The target is the G10 protein from Chlamydomonadales.

Target sequence: MSLRRKLKGKKPPEGWELIEEVIEDFEQQLKEAVNEEHEGKRKTELTWKIHRLHWEKNRFIYDLMYQRKVMSRELFEWLVREKVADGSLIAKWRKPGYEILCSMLAIQKGNHNFGTTSHCRVPLRARAKQQRITPDVQTGCISCASGDGK

Starting antibody Fv, numbered sequentially along each chain: VH: EVQLVESGGDLVKPGGSLKLSCAASGFRITISGMSWVRQTPDKRLEWVATIYPGEIIIYYPDTVKGRFTISRDNAKNTLYLQMSSLKSEDTAMYYCTRIEPQFFPYFLVMDYWGQGTSVTVSS VL: NIMMTQSPSSLAVSAGEKVTMNCKSSQSLFNSLRGINSLAWYQQKPGQSPKLLIYWASFRDSGVPDRFTGSGSGTDFTLTISSVQTEDLAVYYCHQGLSESSVTFGGGTKLEIK

All structures and changes in binding described here were predicted by computation, and none was measured.

The first trial, VH I31E + F103K, was predicted to bind far worse than the starting design. VH I31 in CDR-H1 had rested against the target's D25 and F26, while VH F103 in CDR-H3 only grazed W55 and R59. The variant could not be placed reliably on the target. Glutamate beside D25 and lysine near R59 may both have met charge repulsion.

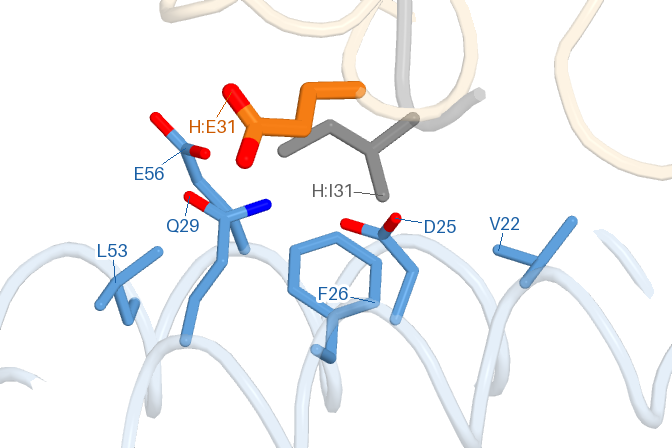
VH I31E laid onto the earlier pose near target D25, F26 and Q29, with the old side chain gray, the new one orange and target residues blue. The close-ups each come from a single predicted structure, whose polar contacts are dashed; the text follows the consensus of the predictions, so the two can differ.

VH P53V + F104A came next, with much weaker predicted binding. VH P53 in CDR-H2 had sat against target V22 and F60, and VH F104 had brushed W55 and I100. No dependable binding geometry emerged. Valine is hydrophobic too, but it lacks the ring with which proline restrains the backbone, so the loop's shape may have suffered.

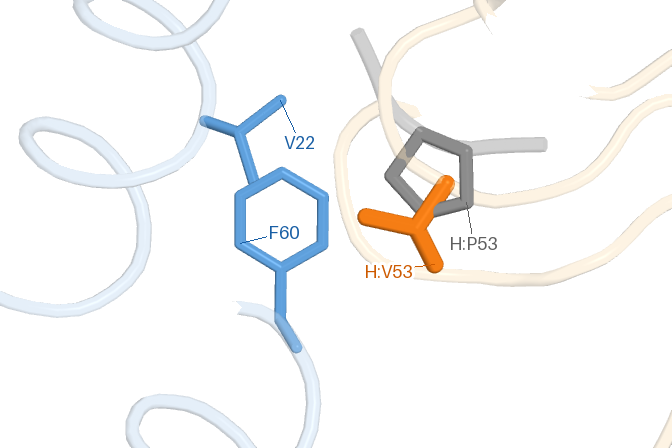
VH P53V with target V22 and F60.

With VH I31V + G54S, predicted binding fell a long way. The model could not settle on a complex, so only the old contacts offered clues. Valine left one carbon fewer to lay against target D25 and F26. Serine added a polar side chain where VH G54 had just reached the hydrophobic L18 and V22. Either could have spoiled a close fit.

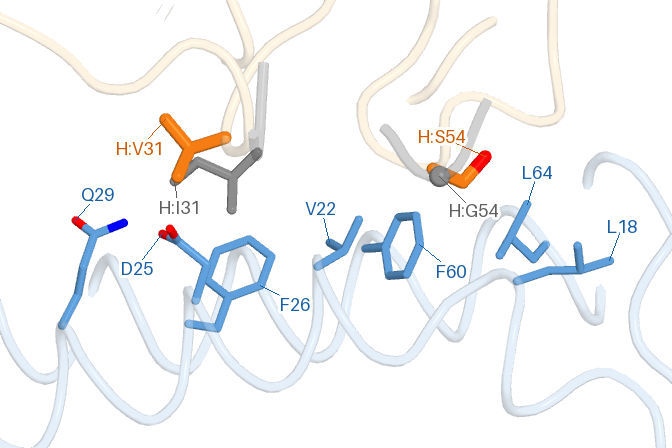
VH I31V + G54S laid onto the earlier pose, with target residues including L18, V22, D25 and F26.

VH R28Q + Y106T was predicted to bind much worse. VH R28 had formed a salt bridge with target D25, and VH Y106 had leaned on D63 and Q67. Glutamine carries no charge and threonine has far less reach than tyrosine, but the variant's position was too uncertain to show which change mattered.

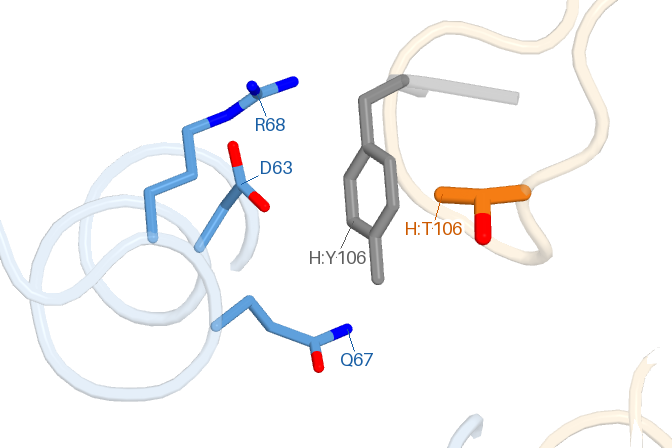
VH Y106T laid onto the earlier pose beside target D63, Q67 and R68.

For VH R28K + Y106Q, the prediction was worse binding. VH K28 kept the salt bridge to target D25, whereas VH Q106 made no lasting contact. The antibody shifted, bringing VH T30 against target V22 and VH I56 against V70. Losing the tyrosine's broad surface was a plausible cause, though the lysine may have contributed.

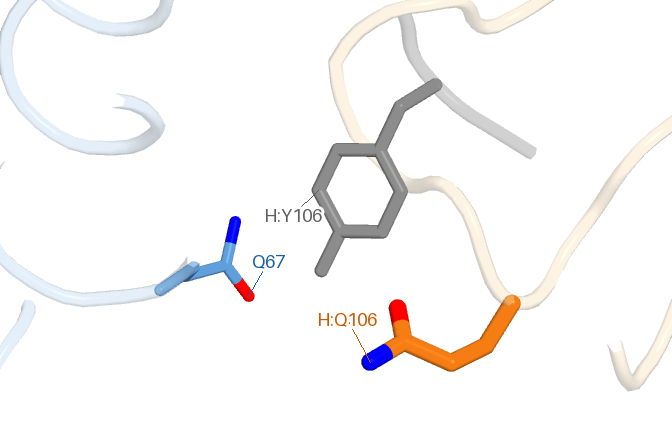
VH Y106Q near target Q67, with the old binder laid onto the new pose.

VH I57V + VL L33I left predicted binding about the same. The shorter VH V57 still lay against target R68. In CDR-L1, VL L33 had touched target E99, while the isoleucine only skimmed G147. Both positions seemed to tolerate these conservative swaps, and the starting design remained the running best.

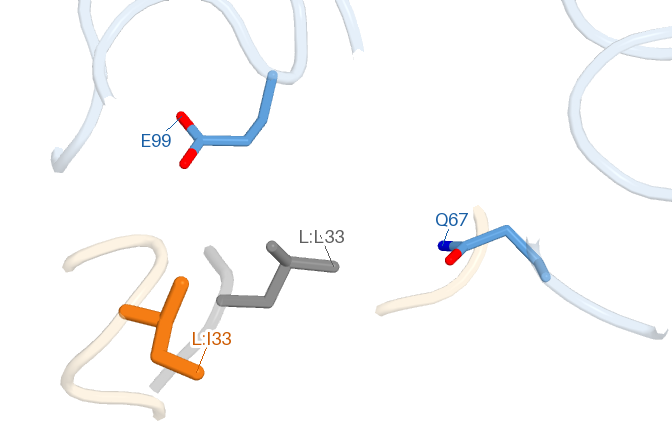
VL L33I with target Q67 and E99.

The trial of VH P53L + VL L33S was predicted to bind far worse. Leucine put a larger, more flexible residue where the proline had met target V22 and F60, and serine removed most of the side chain that had reached E99. No trustworthy complex was found. As with P53V, losing the proline was a reasonable suspect, although neither swap was tested alone.

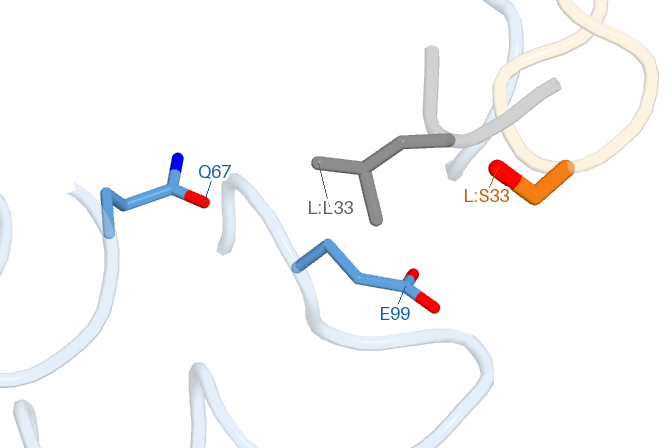
VL L33S laid onto the earlier pose near target Q67 and E99.

VH R28S + I56F was predicted to bind better. VH S28 replaced the salt bridge to target D25 with a hydrogen bond, so a positive charge there was evidently dispensable. In CDR-H2, VH I56 had packed only against target L64, while the phenylalanine also reached L18 and I19. Covering more of this hydrophobic patch between helices probably helped, though the serine may share the credit. Both swaps were carried into the new running best.

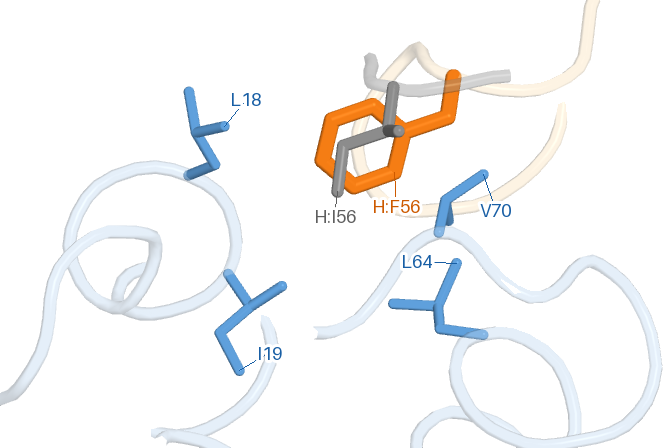
VH I56F among target L18, I19, L64 and V70.

Against that design, VH T30I + VL F59I showed a large drop in predicted binding. VH I30 touched the same target residues as the threonine, E21, V22 and D25, but offered no hydroxyl to the two acids. In CDR-L2, VL F59 had spanned target L124 and I133, and isoleucine kept only L124. VH P53 also lost its contact with V22. Poorer packing on both chains may have added up.

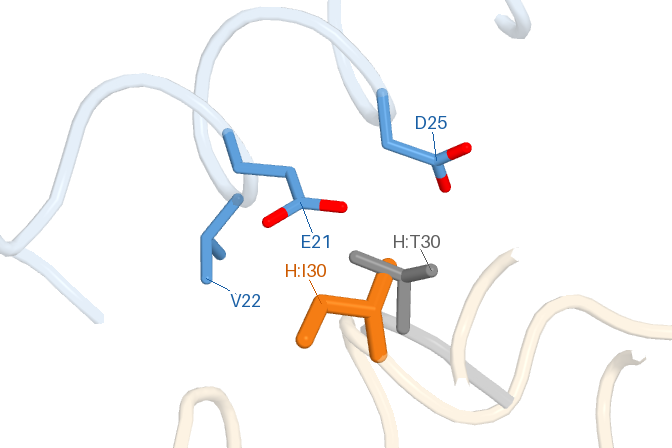
VH T30I beside target E21, V22 and D25.

VH I31S + F56M was predicted to bind worse than the running best. VH S31 stayed against target F26 and made hydrogen bonds to D25 and Q29, while VH M56 held L18 and L64 but lost I19. The new hydrogen bonds apparently did not make up for the reduced hydrophobic packing, perhaps because they merely replaced bonds to water.

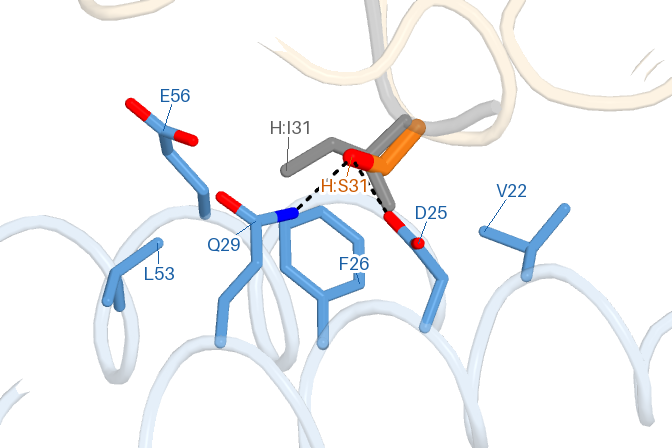
VH I31S with target residues including D25, F26 and Q29.

Predicted binding was far worse for VH F56V + Y59D, which could not be positioned with any certainty. Valine was probably too short to cover target L18, I19 and L64 as the phenylalanine had. VH Y59 had hydrogen-bonded to target R68, and aspartate, although opposite in charge to arginine, may have lacked the reach to take over.

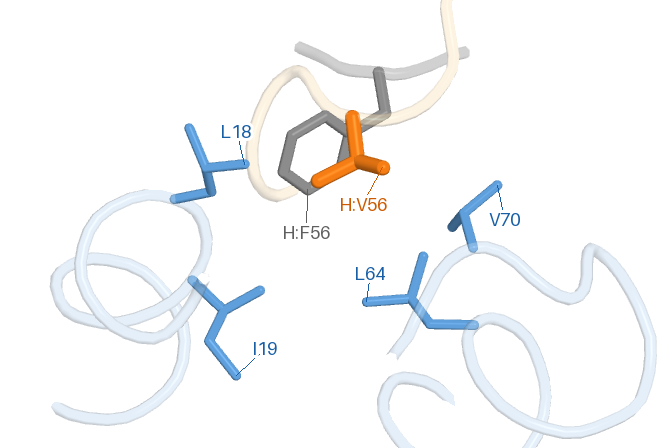
VH F56V with target L18, I19, L64 and V70.

VH I57A + F104K improved predicted binding. VH A57 only grazed target R68, where the isoleucine had packed against it. VH F104 had lightly touched D63 and R68 in the running best, and the lysine found no consistent partner. Meanwhile, VH F56 gained a contact with target F60. Trimming its neighbor may have let that ring settle further into the patch, but the swapped residues' own contacts did not explain the gain. Both swaps were kept.

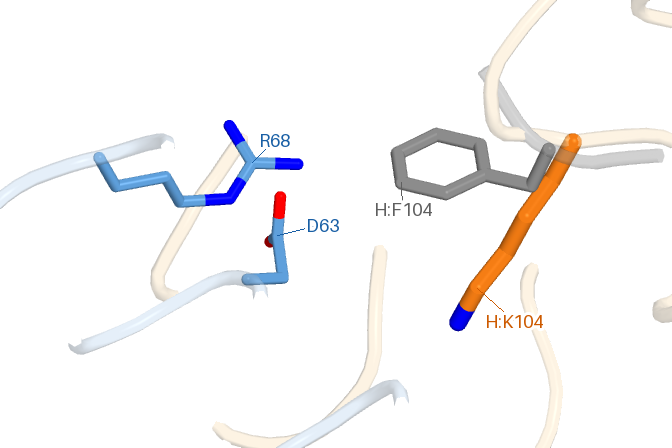
VH F104K near target D63 and R68.

The pair VH I31Y + Y52E was predicted to bind much worse than the new running best, with no reliable placement on the target. Tyrosine may have been too bulky for the spot against target D25 and F26. VH Y52 had scarcely touched R68, so any harm from the glutamate could have come through the structure of CDR-H2.

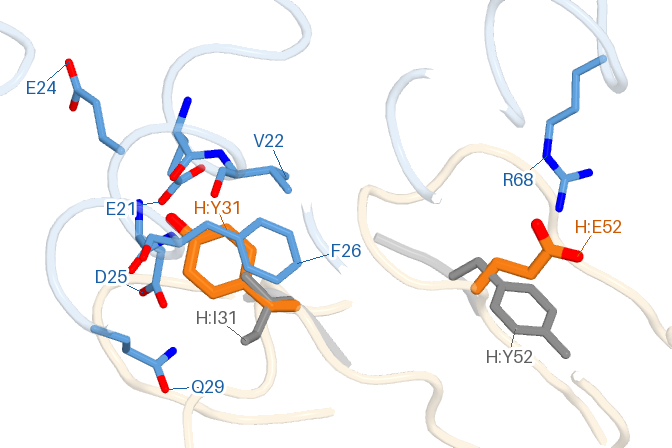
VH I31Y + Y52E laid onto the earlier pose, with target residues including D25, F26 and R68.

With VH E100D + VL N31D, the antibody was predicted to bind better, and both swaps were retained. Neither position had a persistent target contact before or after, but VH K104 now lay against target W55. A subtle rearrangement of CDR-H3 and CDR-L1 was possible, though the contacts left the cause open.

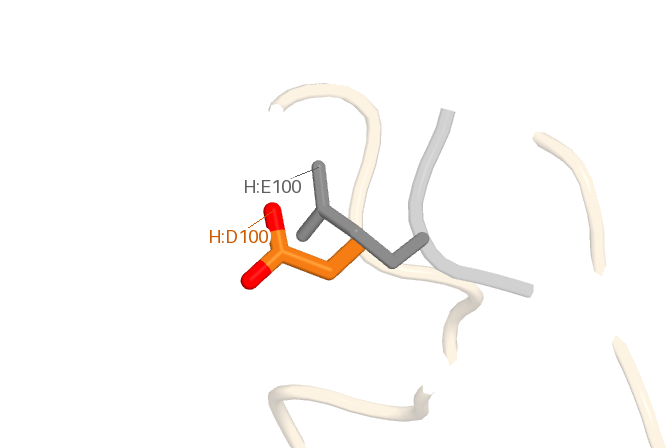
VH E100D, with no target residue close enough to be drawn.

That design was the overall best, combining VH R28S + I56F + I57A + E100D + F104K with VL N31D. It was predicted to bind far better than the start, with a confidently modelled interface.

Final sequence: VH: EVQLVESGGDLVKPGGSLKLSCAASGFSITISGMSWVRQTPDKRLEWVATIYPGEFAIYYPDTVKGRFTISRDNAKNTLYLQMSSLKSEDTAMYYCTRIDPQFKPYFLVMDYWGQGTSVTVSS VL: NIMMTQSPSSLAVSAGEKVTMNCKSSQSLFDSLRGINSLAWYQQKPGQSPKLLIYWASFRDSGVPDRFTGSGSGTDFTLTISSVQTEDLAVYYCHQGLSESSVTFGGGTKLEIK

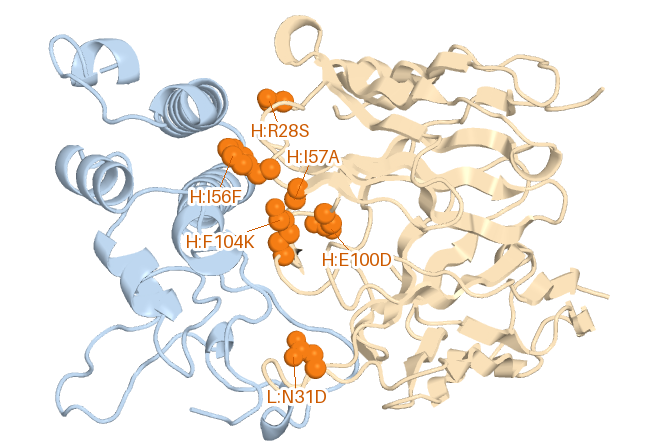
The whole final complex, with the target pale blue, the binder pale orange and side chains that differ from the start as orange spheres.

For this target, the predictions favored an aromatic ring at VH 56, covering the target's L18, I19, F60, L64 and V70, with VH P53 alongside on V22 and F60. Along the target's acidic helix, they favored a hydrogen-bonding serine at VH 28 for D25, threonine at VH 30, isoleucine at VH 31 against F26, and framework VH N74 bonding to E21. Target R68 was held by a hydrogen bond from VH Y59 and a salt bridge from VL E100, while VH 57 could be small.

In the final model, VH P101 through P105 lay across target R52, W55, E56, I100 and I142. The aromatic VL Y55, W56 and F59 covered the hydrophobic surface around target L124 and I133, VL L33 and R34 met E99 and I100, and VL D66 paired with R132. Many of these positions were never varied, so their support came from the modelled structure alone.

The predictions argued against replacing VH I31 or P53, putting a smaller or more flexible residue in place of VH F56, or giving up VH T30, VH Y59 or VL F59. Replacing VH Y106 also accompanied losses, although it was not among the final contacts. Because every swap came with a partner, these preferences were firmest at VH 31, 53 and 56, where several different pairs pointed the same way.